# Changing an antibody Fv against the MHD2 domain of BAI1-associated protein 3

The target, the MHD2 domain of human BAI1-associated protein 3: DEAVAPLMKYLDEKLALLNASLVKGNLSRVLEALWELLLQAILQALGANRDVSADFYSRFHFTLEALVSFFHAEGQGLPLESLRDGSYKRLKEELRLHKCSTRECIEQF

The starting Fv: VH: QVQLVQSGAEVKKPGSSVKVSCKASGYPFEYIYISWVRQAPGQGLEWMGRIYAFRGDTNYAQKFQGRVTITADKSTSTAYMELSSLRSEDTAVYYCARLDSIPDFDEIIFYWGQGTTVTVSS VL: QSVLTQPPSASGTPGQRVTISCSGSSSNIGGYGVNWYQQLPGTAPKLLIYDNNYRLRGVPDRFSGSKSGTSASLAISGLQSEDEADYYCAAYDNSLNARVFGGGIKLTVL

The two are predicted to dock like this:
């Protein structure tokens, strides 16, 4: 939750700038670069924030899907499978592993 | 599960307005696009417009520009479509929908509302 | 009327393969992903195929999508009676700044 709220606000500001530029062609290349930078920043933040709850990981996937929806823009933006390839797959696997580990720990009690 | 549930059927006179609601549940409403699509009897699907609730950004098909207003209430997770200056050819089923945002983590998603029949008769 | 062109109807017999076409332009299908929707009578449409050729979870393998240039196709192999429905293609159109649907094609299973 803490890392997510500032990220969404930052994204909104940058994508407003991108919307102003959307009229100028090669937007797909800019969106692809921004998406990769965003995913790398998220991956770095998750690696640095080791002490987070299972509830955080369970809720974070909603944020991730909101980001996908924003960049895809109902077909106006990037294709869904482009957004979900590459670093997204790594991030999804990191979230899955954290969720499984936390759940296993809870179940041991 | 994610659901879109629409308001009930309406019968309207020509020249009036209709406002159809679409309540989203089971998903963060603020960060999704909601589109409105209509279908006249025996006819195909017609995209009317969409809203992104986080910023209130709307986009309307040119055919409906000036007659359609799409809004969202984030506190109730409800989108609205209002169509003014109704004519008999506006008789249709009106759907709200998430047209092609496919969540990778959720298993059960209802992408379309059940539809709201609007009948315009004189 | 419809920005994307589909034939108004098609038919086939059980077990047959049918192909449903959708023609557009460089401002829509040529540059943006195509979705395919199935609509059974009296129900809301449902998404079958997104981004040209990806099946939504739960959609049978006998449905497949493809795109070439400014045209898209939905193929249904092993046709079954429950496939009788209306089928729509859709895409974003950059020149209109809007999503556009094909006019729909009524598939009859004989």
């Amino acid at each position: 939750d803490e890392a997510v709220a500032p990220l969404m606000k930052y994204l909104d500001e940058k994508l407003a700038l991108l919307n102003a530029s959307l009229v100028k062609g090669n937007l797909s290349r800019v969106l692809e670069a921004l998406w990769e930078l965003l995913l790398q920043a998220i991956l770095q933040a998750l690696g640095a924030n080791r002490d987070v709850s299972a509830d955080f990981y369970s809720r974070f996937h909603f944020t991730l899907e909101a980001l996908v929806s924003f960049f895809h823009a109902e077909g106006q933006g990037l294709p869904l499978e482009s957004l979900r390839d590459g670093s997204y797959k790594r991030l999804k696997e990191e979230l899955r592993l954290h969720k499984c580990s936390t759940r296993e720990c809870i179940e041991q009690f | 599960q994610v659901q879109l549930v629409q308001s009930g059927a309406e019968v309207k006179k020509p020249g009036s307005s209709v406002k159809v609601s679409c309540k989203a549940s089971g998903y963060p409403f603020e960060y999704i696009y909601i589109s409105w699509v209509r279908q006249a009897p025996g006819q195909g699907l017609e995209w009317m417009g969409r809203i992104y609730a986080f910023r209130g950004d709307t986009n309307y098909a040119q055919k409906f520009q000036g007659r359609v207003t799409i809004t969202a209430d984030k506190s109730t997770s409800t989108a609205y479509m209002e169509l003014s200056s109704l004519r008999s050819e506006d008789t249709a089923v009106y759907y709200c929908a998430r047209l092609d945002s496919i969540p990778d983590f959720d298993e059960i998603i209802f992408y379309w509302g059940q539809g709201t029949t609007v009948t315009v008769s004189s | 009327q419809s920005v994307l062109t589909q034939p108004p109807s098609a038919s086939g017999t059980p077990g047959q393969r049918v192909t449903i076409s959708c023609s557009g332009s460089s401002s829509n299908i040529g540059g943006y992903g195509v979705n395919w929707y199935q609509q059974l009578p009296g129900t809301a449409p449902k998404l079958l195929i997104y981004d040209n050729n990806y099946r939504l979870r739960g959609v049978p393998d006998r449905f497949s999508g493809s795109k070439s240039g400014t045209s898209a196709s939905l193929a249904i192999s092993g046709l079954q009676s429950e496939d009788e429905a209306d089928y729509y293609c859709a895409a974003y159109d950059n020149s209109l700044n809007a999503r556009v649907f094909g006019g729909g094609i009524k598939l009859t299973v004989l």

Every structure and binding outcome here was computed, not measured. Numbering is sequential along each chain and follows no antibody scheme. Antibody residues are marked heavy or light, and unmarked residues belong to the target.

The site was mostly helical. Heavy CDR-H1 lay against M8, F62 and A66, CDR-H2 reached D12 and F70, and CDR-H3 met a partly charged surface around E65, R84 and K92. Both chains converged on a target loop running from A73 to Q76. The starting Fv was the first reference, meaning the best design so far, against which a candidate was judged.

## Heavy I32Y + heavy D57R

Introduced into the starting Fv, heavy I32Y + D57R was a predicted improvement for binding. In CDR-H1, isoleucine had only grazed S69, whereas tyrosine lay against E65, A66 and S69 and hydrogen-bonded to the A66 backbone. In CDR-H2, arginine replaced an unengaged aspartate and formed a salt bridge with D12. Better filling, complementary charge or both may have helped. This became the reference.

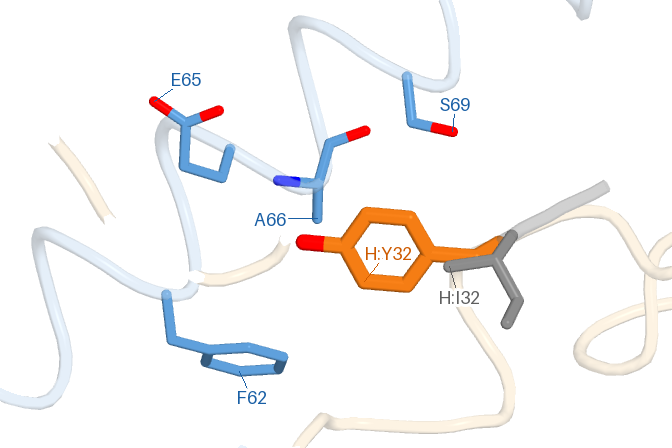
Heavy I32Y beside target F62, E65, A66 and S69, with the old side chain gray, the new one orange and target residues blue. Only one of the repeated predictions is pictured each time, with dashes for its possible hydrogen bonds; the text follows the consensus of the predictions, so the two can differ.

## Light Y92W

The computed verdict on light Y92W was a slightly improved binder. This CDR-L3 position kept its contact with G75 and Q76 but gave up a hydrogen bond to Q76. The broader tryptophan ring may have covered the loop well enough to offset that loss. The change was carried forward.

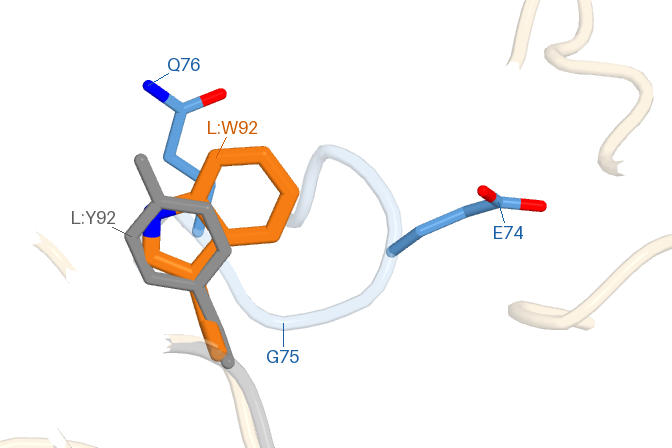
Light Y92W beside target E74, G75 and Q76.

## Heavy P28N

Heavy P28N was dropped, as the prediction was that it probably bound worse. Proline in CDR-H1 had rested against F62, while asparagine found no lasting partner. A polar amide was plausibly a poorer neighbor for an aromatic ring than proline's nonpolar carbons.

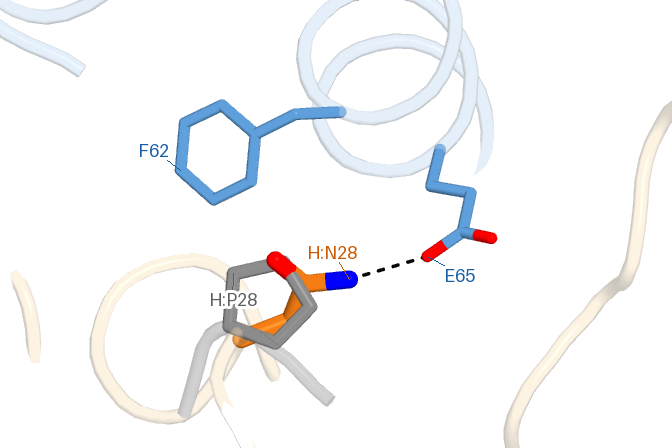
Heavy P28N beside target F62 and E65.

## Heavy P103A + heavy D104E

The modelled interaction was essentially unaffected by heavy P103A + D104E. In CDR-H3, proline had only skimmed E65 and R84, and aspartate had been unengaged. Alanine, which has the backbone NH that proline lacks, made a backbone hydrogen bond to E65, and glutamate reached H61. Heavy Y31 lost contact with F62 and A66, perhaps cancelling those gains. The reference stood.

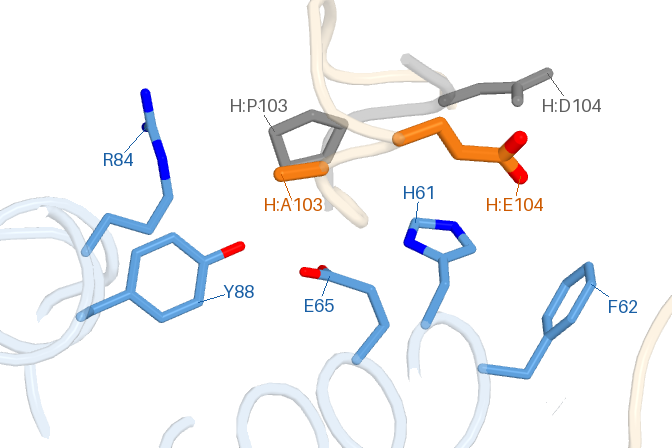
Heavy P103A + D104E beside target H61, F62, E65, R84 and Y88.

## Heavy S101Y + heavy P103A

With heavy S101Y + P103A, predicted binding held. Neither serine nor tyrosine at heavy 101 engaged the target consistently, and alanine merely brushed H61 and E65, much as proline had brushed E65 and R84. In this CDR-H3 arrangement the added ring apparently had nothing to rest on. Neither change was kept.

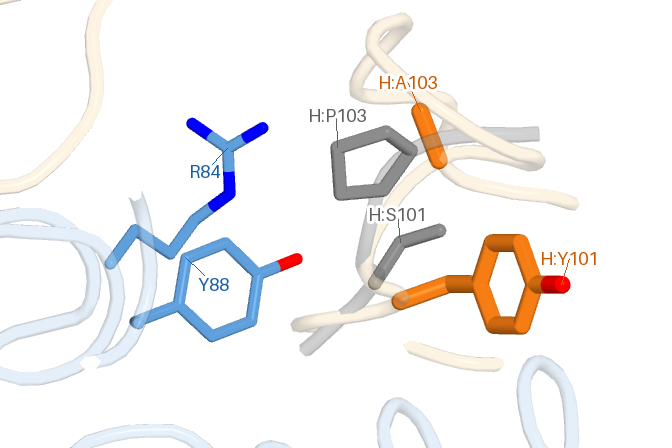
Heavy S101Y + P103A beside target R84 and Y88.

## Heavy I109E + light W92Y

For heavy I109E + light W92Y, predicted affinity stayed level with the reference. Heavy 109, in CDR-H3, had no regular target partner as either isoleucine or glutamate. Returning light 92 to tyrosine restored its hydrogen bond to Q76, but the pair offered no net advantage and was set aside.

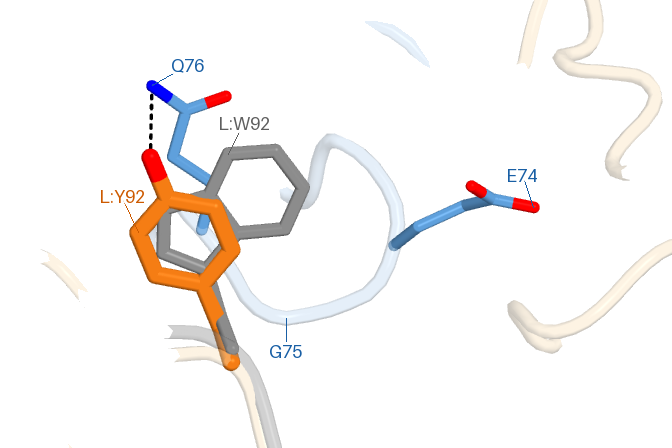
Light W92Y beside target E74, G75 and Q76.

## Heavy Y32Q + light W92Y

Introduced together, heavy Y32Q + light W92Y were neutral for predicted binding. Glutamine replaced the ring's contact with S69 by a hydrogen bond, and light Y92 again bonded to Q76. This suggested that heavy 32 did not require an aromatic side chain. The reference was unchanged.

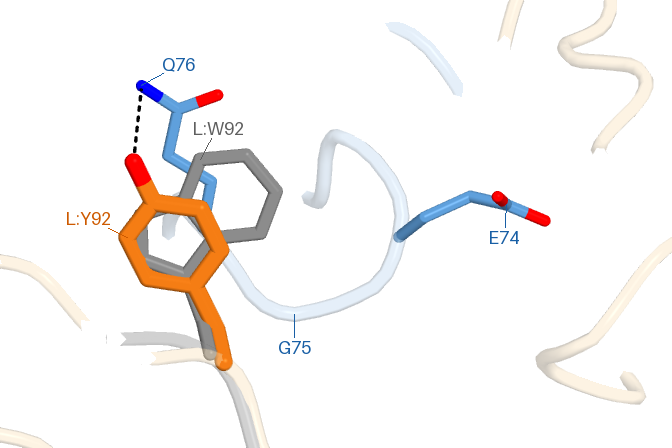
Light W92Y with target E74, G75 and Q76.

## Heavy R57S + light W92Y

The verdict on heavy R57S + light W92Y was an impaired binder in the prediction. Short, uncharged serine lost arginine's salt bridge to D12, while light Y92 regained its bond to Q76. Because the light change had also appeared in neutral candidates, the missing salt bridge was the likelier cause, though it was not tested alone. The reference stood.

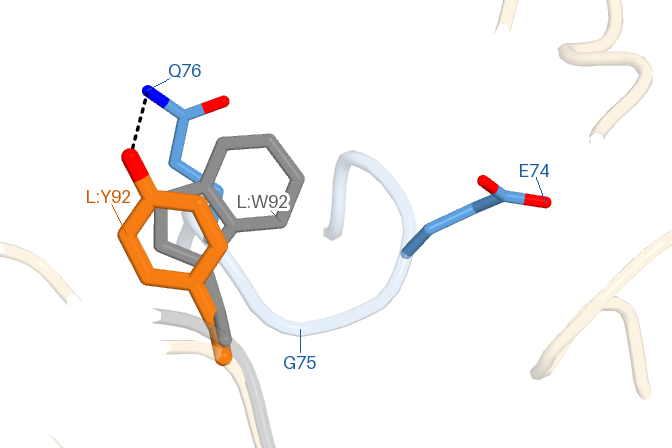
Light W92Y near target E74, G75 and Q76.

## Heavy Y32R

Heavy Y32R was a keeper, predicted to bind the target better. Tyrosine had been leaning on S69, whereas arginine formed a salt bridge with E65. Nearby, heavy Y27 gained a hydrogen bond to E65, and the heavy Y31 backbone gained one to S69. Made alone, this change could be credited with the gain, probably because a long, positive side chain suited the acidic residue on this helix.

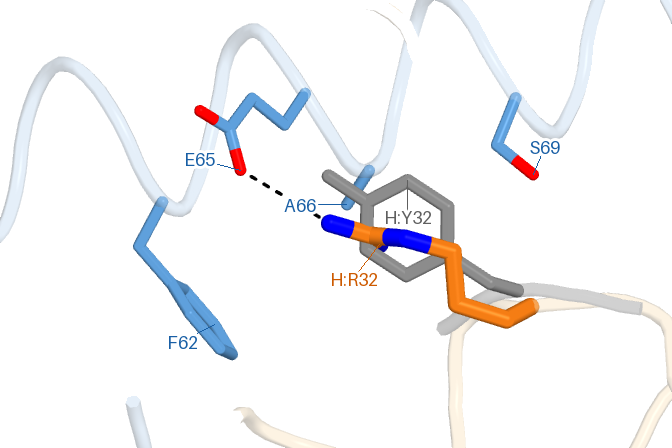
Heavy Y32R beside target F62, E65, A66 and S69.

## Heavy Y31M + heavy S101K

The modelled interaction suffered with heavy Y31M + S101K. Methionine retained V4, M8 and A66 and added A5, but lost tyrosine's contact with F62 and the backbone bond to S69. Lysine gave up serine's hydrogen bond to R84 and scarcely reached E65. Losing the aromatic contact or placing a positive charge near R84 could each have been costly. Both changes were discarded.

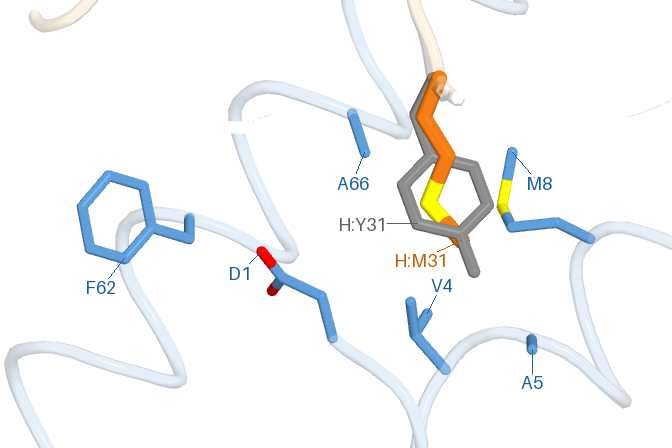
Heavy Y31M beside target D1, V4, A5, M8, F62 and A66.

## Heavy Y52L + heavy R55Q

With heavy Y52L + R55Q, both in CDR-H2, predicted binding worsened. Leucine kept tyrosine's contact with F70 but not with D12. Glutamine offered a hydrogen bond to D12 where arginine had touched K9 and formed salt bridges with D12 and E13. A looser hold around D12 was a plausible cause, but the changes could not be separated. The reference stood.

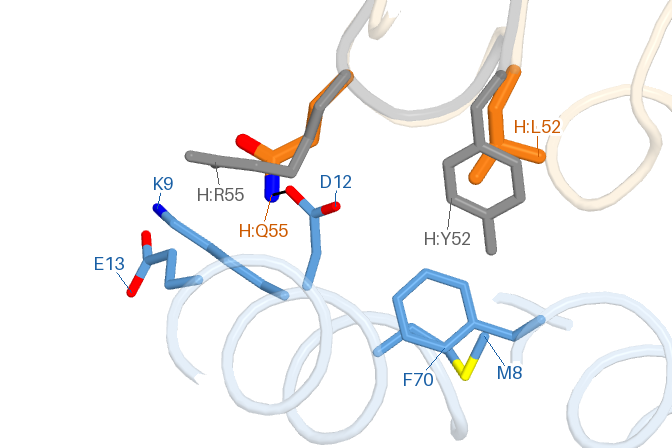
Heavy Y52L + R55Q beside target M8, K9, D12, E13 and F70.

## Heavy S101Y

For heavy S101Y, computed affinity stayed level. Tyrosine now settled against V68, L80 and R84, but serine's hydrogen bond to R84 disappeared, as did one from the heavy D106 backbone. Added surface contact seemed to balance lost polar bonds, and the change was not adopted.

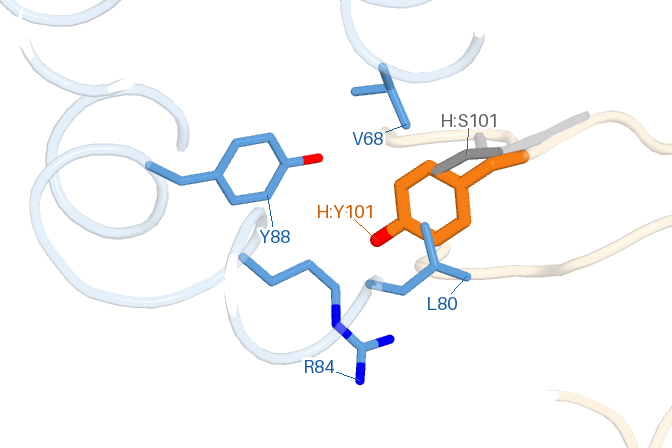
Heavy S101Y beside target V68, L80, R84 and Y88.

## Heavy R55S + heavy D104E

Introduced into the reference, heavy R55S + D104E was a slight predicted improvement. Serine traded arginine's salt bridges for a hydrogen bond to D12, while heavy R57 gained contact with D12 and A16. Glutamate, one carbon longer than aspartate, kept its hold on H61 and added a salt bridge to K99. That reach may have helped, although heavy D104E had earlier been part of a neutral pair. This became the reference.

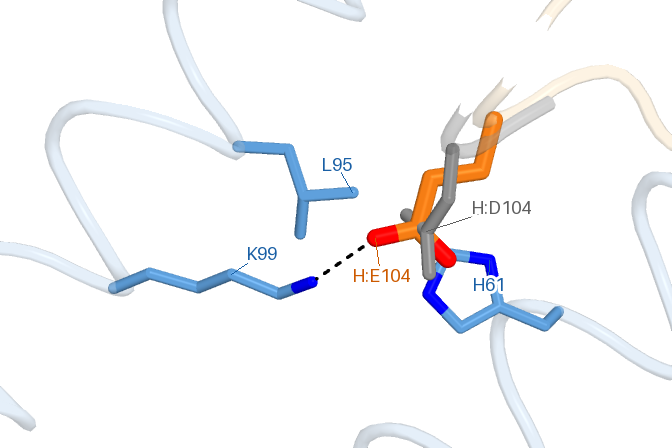
Heavy D104E beside target H61, L95 and K99.

## Heavy L99V + heavy P103A

The computed verdict on heavy L99V + P103A was an equivalent binder. At the base of CDR-H3, valine sat against E74, which leucine had only grazed. Alanine lost proline's contacts with V68 and Y88 but made backbone hydrogen bonds to E65 and K92. The exchange looked even, and the reference remained.

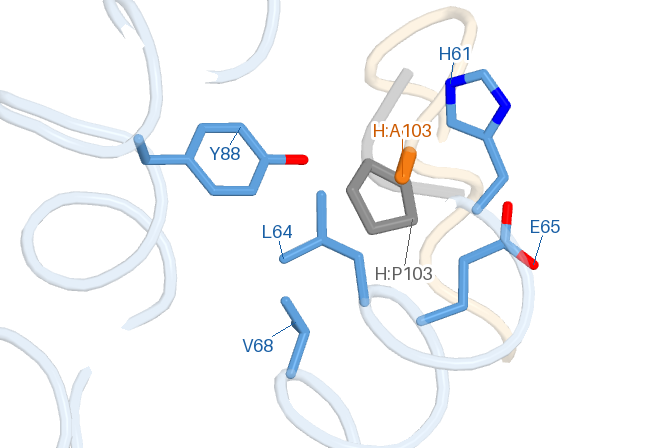
Heavy P103A beside target H61, L64, E65, V68 and Y88.

## Heavy R32Y + heavy S101Y

Heavy R32Y + S101Y brought no predicted gain and no loss. Heavy Y32 replaced the E65 salt bridge with a hydrogen bond and lay against E65 and S69. Heavy Y101 bonded to R84 as serine had, added a bond to Y88, and covered V68, L80 and R84. Its gains may have masked the lost charge pair. The candidate was not kept.

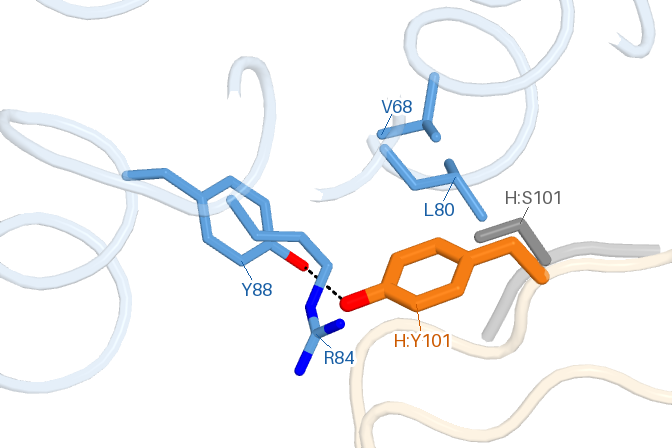
Heavy S101Y with target V68, L80, R84 and Y88.

## Heavy R32Y + heavy L99V

The modelled interaction suffered greatly with heavy R32Y + L99V. Tyrosine lost the E65 salt bridge and touched only S69, while valine, like leucine, hardly met E74. Losing the hold on E65 may have contributed, but each change had been tolerated in another pairing, and the contacts did not explain so large a fall. The reference stood.

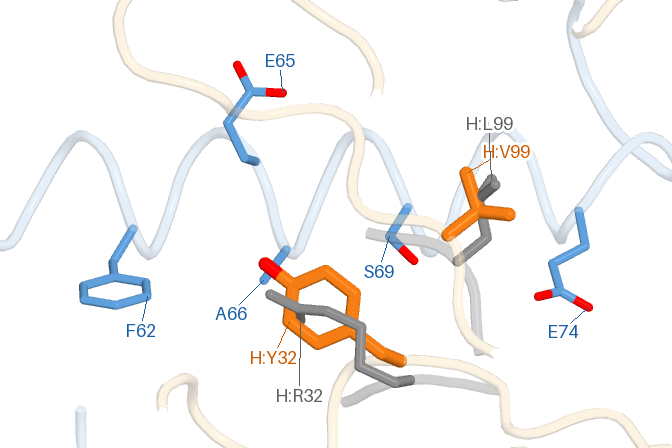
Heavy R32Y + L99V beside target F62, E65, A66, S69 and E74.

## Heavy P103D + heavy D106M

With heavy P103D + D106M, predicted binding worsened sharply. The complex could not be placed reliably, so only the old contacts offered clues. Proline had nestled among L64, E65, V68 and Y88, a largely nonpolar patch with an acid of its own and probably a poor home for aspartate. Methionine removed the charge that had paired heavy D106 with R84 and K92. Either could have disrupted CDR-H3, and both were rejected.

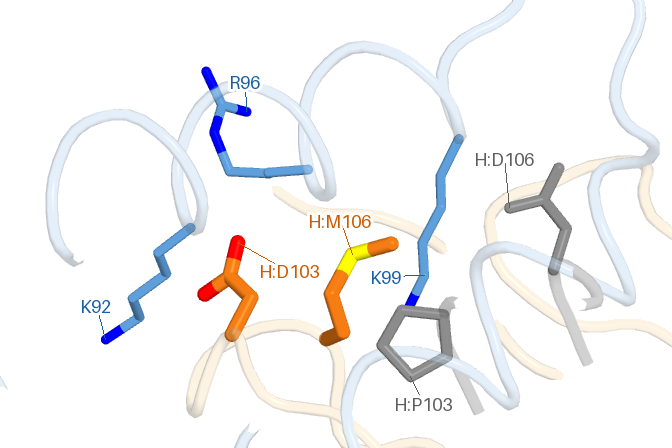
Heavy P103D + D106M near target K92, R96 and K99, with the old binder laid onto the new pose.

## Heavy S101Y + heavy P103A

For heavy S101Y + P103A on the current reference, predicted affinity rose slightly. Tyrosine exchanged serine's bond to R84 for one to Y88 and lay against V68, R84 and Y88. Alanine gave up proline's contacts with V68 and Y88, touched H61, L64 and E65, and bonded through its backbone to E65 and K92. The ring thus seemed to take over surface that proline had vacated. The same pair had been neutral earlier, so its value apparently depended on the intervening changes. Both were kept.

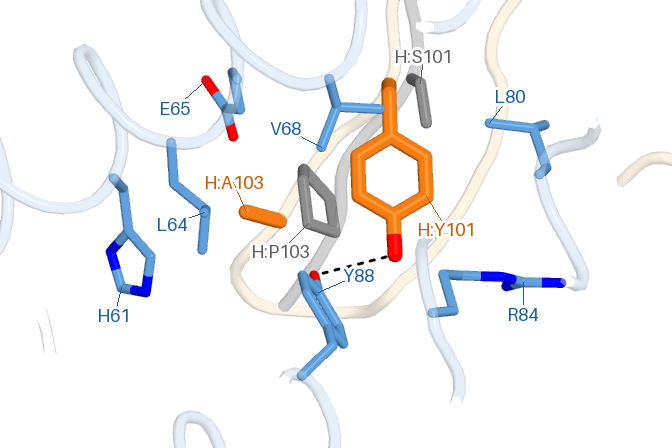
Heavy S101Y + P103A beside target H61, L64, E65, V68, L80, R84 and Y88.

## The final design and what the target favored

That candidate was the best overall: VH: QVQLVQSGAEVKKPGSSVKVSCKASGYPFEYRYISWVRQAPGQGLEWMGRIYAFSGRTNYAQKFQGRVTITADKSTSTAYMELSSLRSEDTAVYYCARLDYIAEFDEIIFYWGQGTTVTVSS VL: QSVLTQPPSASGTPGQRVTISCSGSSSNIGGYGVNWYQQLPGTAPKLLIYDNNYRLRGVPDRFSGSKSGTSASLAISGLQSEDEADYYCAAWDNSLNARVFGGGIKLTVL

It carried heavy I32R + R55S + D57R + S101Y + P103A + D104E and light Y92W. It was predicted to bind far better than the starting Fv, and its interface was modelled with confidence.

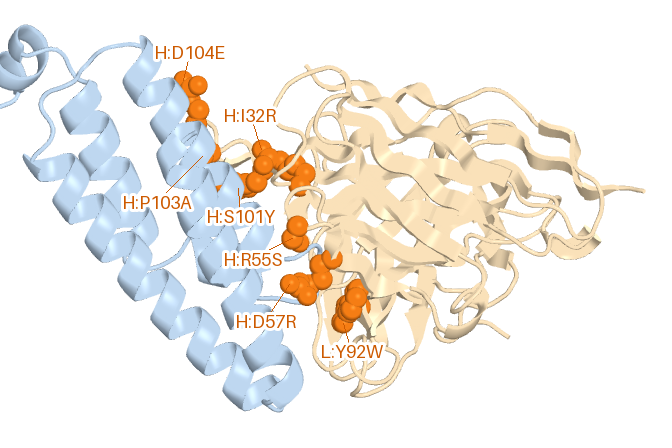
The whole final complex, with the target pale blue, the binder pale orange and side chains that differ from the start as orange spheres.

The predictions favored complementary charges: arginine at heavy 32 facing E65, arginine at heavy 57 facing D12, and acids at heavy 104 and 106 facing K99 and K92, respectively. They also favored rings against the target surface, with heavy P28 and Y31 at F62, heavy Y52 at F70 and, by a small margin, light W92 at Q76. Tyrosine at heavy 101 helped only alongside alanine at heavy 103, and only in the later background. A small polar residue sufficed at heavy 55 when paired with heavy E104. Several of these preferences were inferred from paired changes. Heavy Y33, S35 and R50 and light R99 held the loop around E74 in both the starting and final designs but were never varied.

The predictions argued against removing the positive charge at heavy 57 and, less certainly, against asparagine at heavy 28. They also disfavored heavy Y31M + S101K and heavy Y52L + R55Q, each of which removed an aromatic ring. The combinations most to avoid were heavy R32Y + L99V and heavy P103D + D106M, each of which took away a side chain paired with a charge on the target's helices.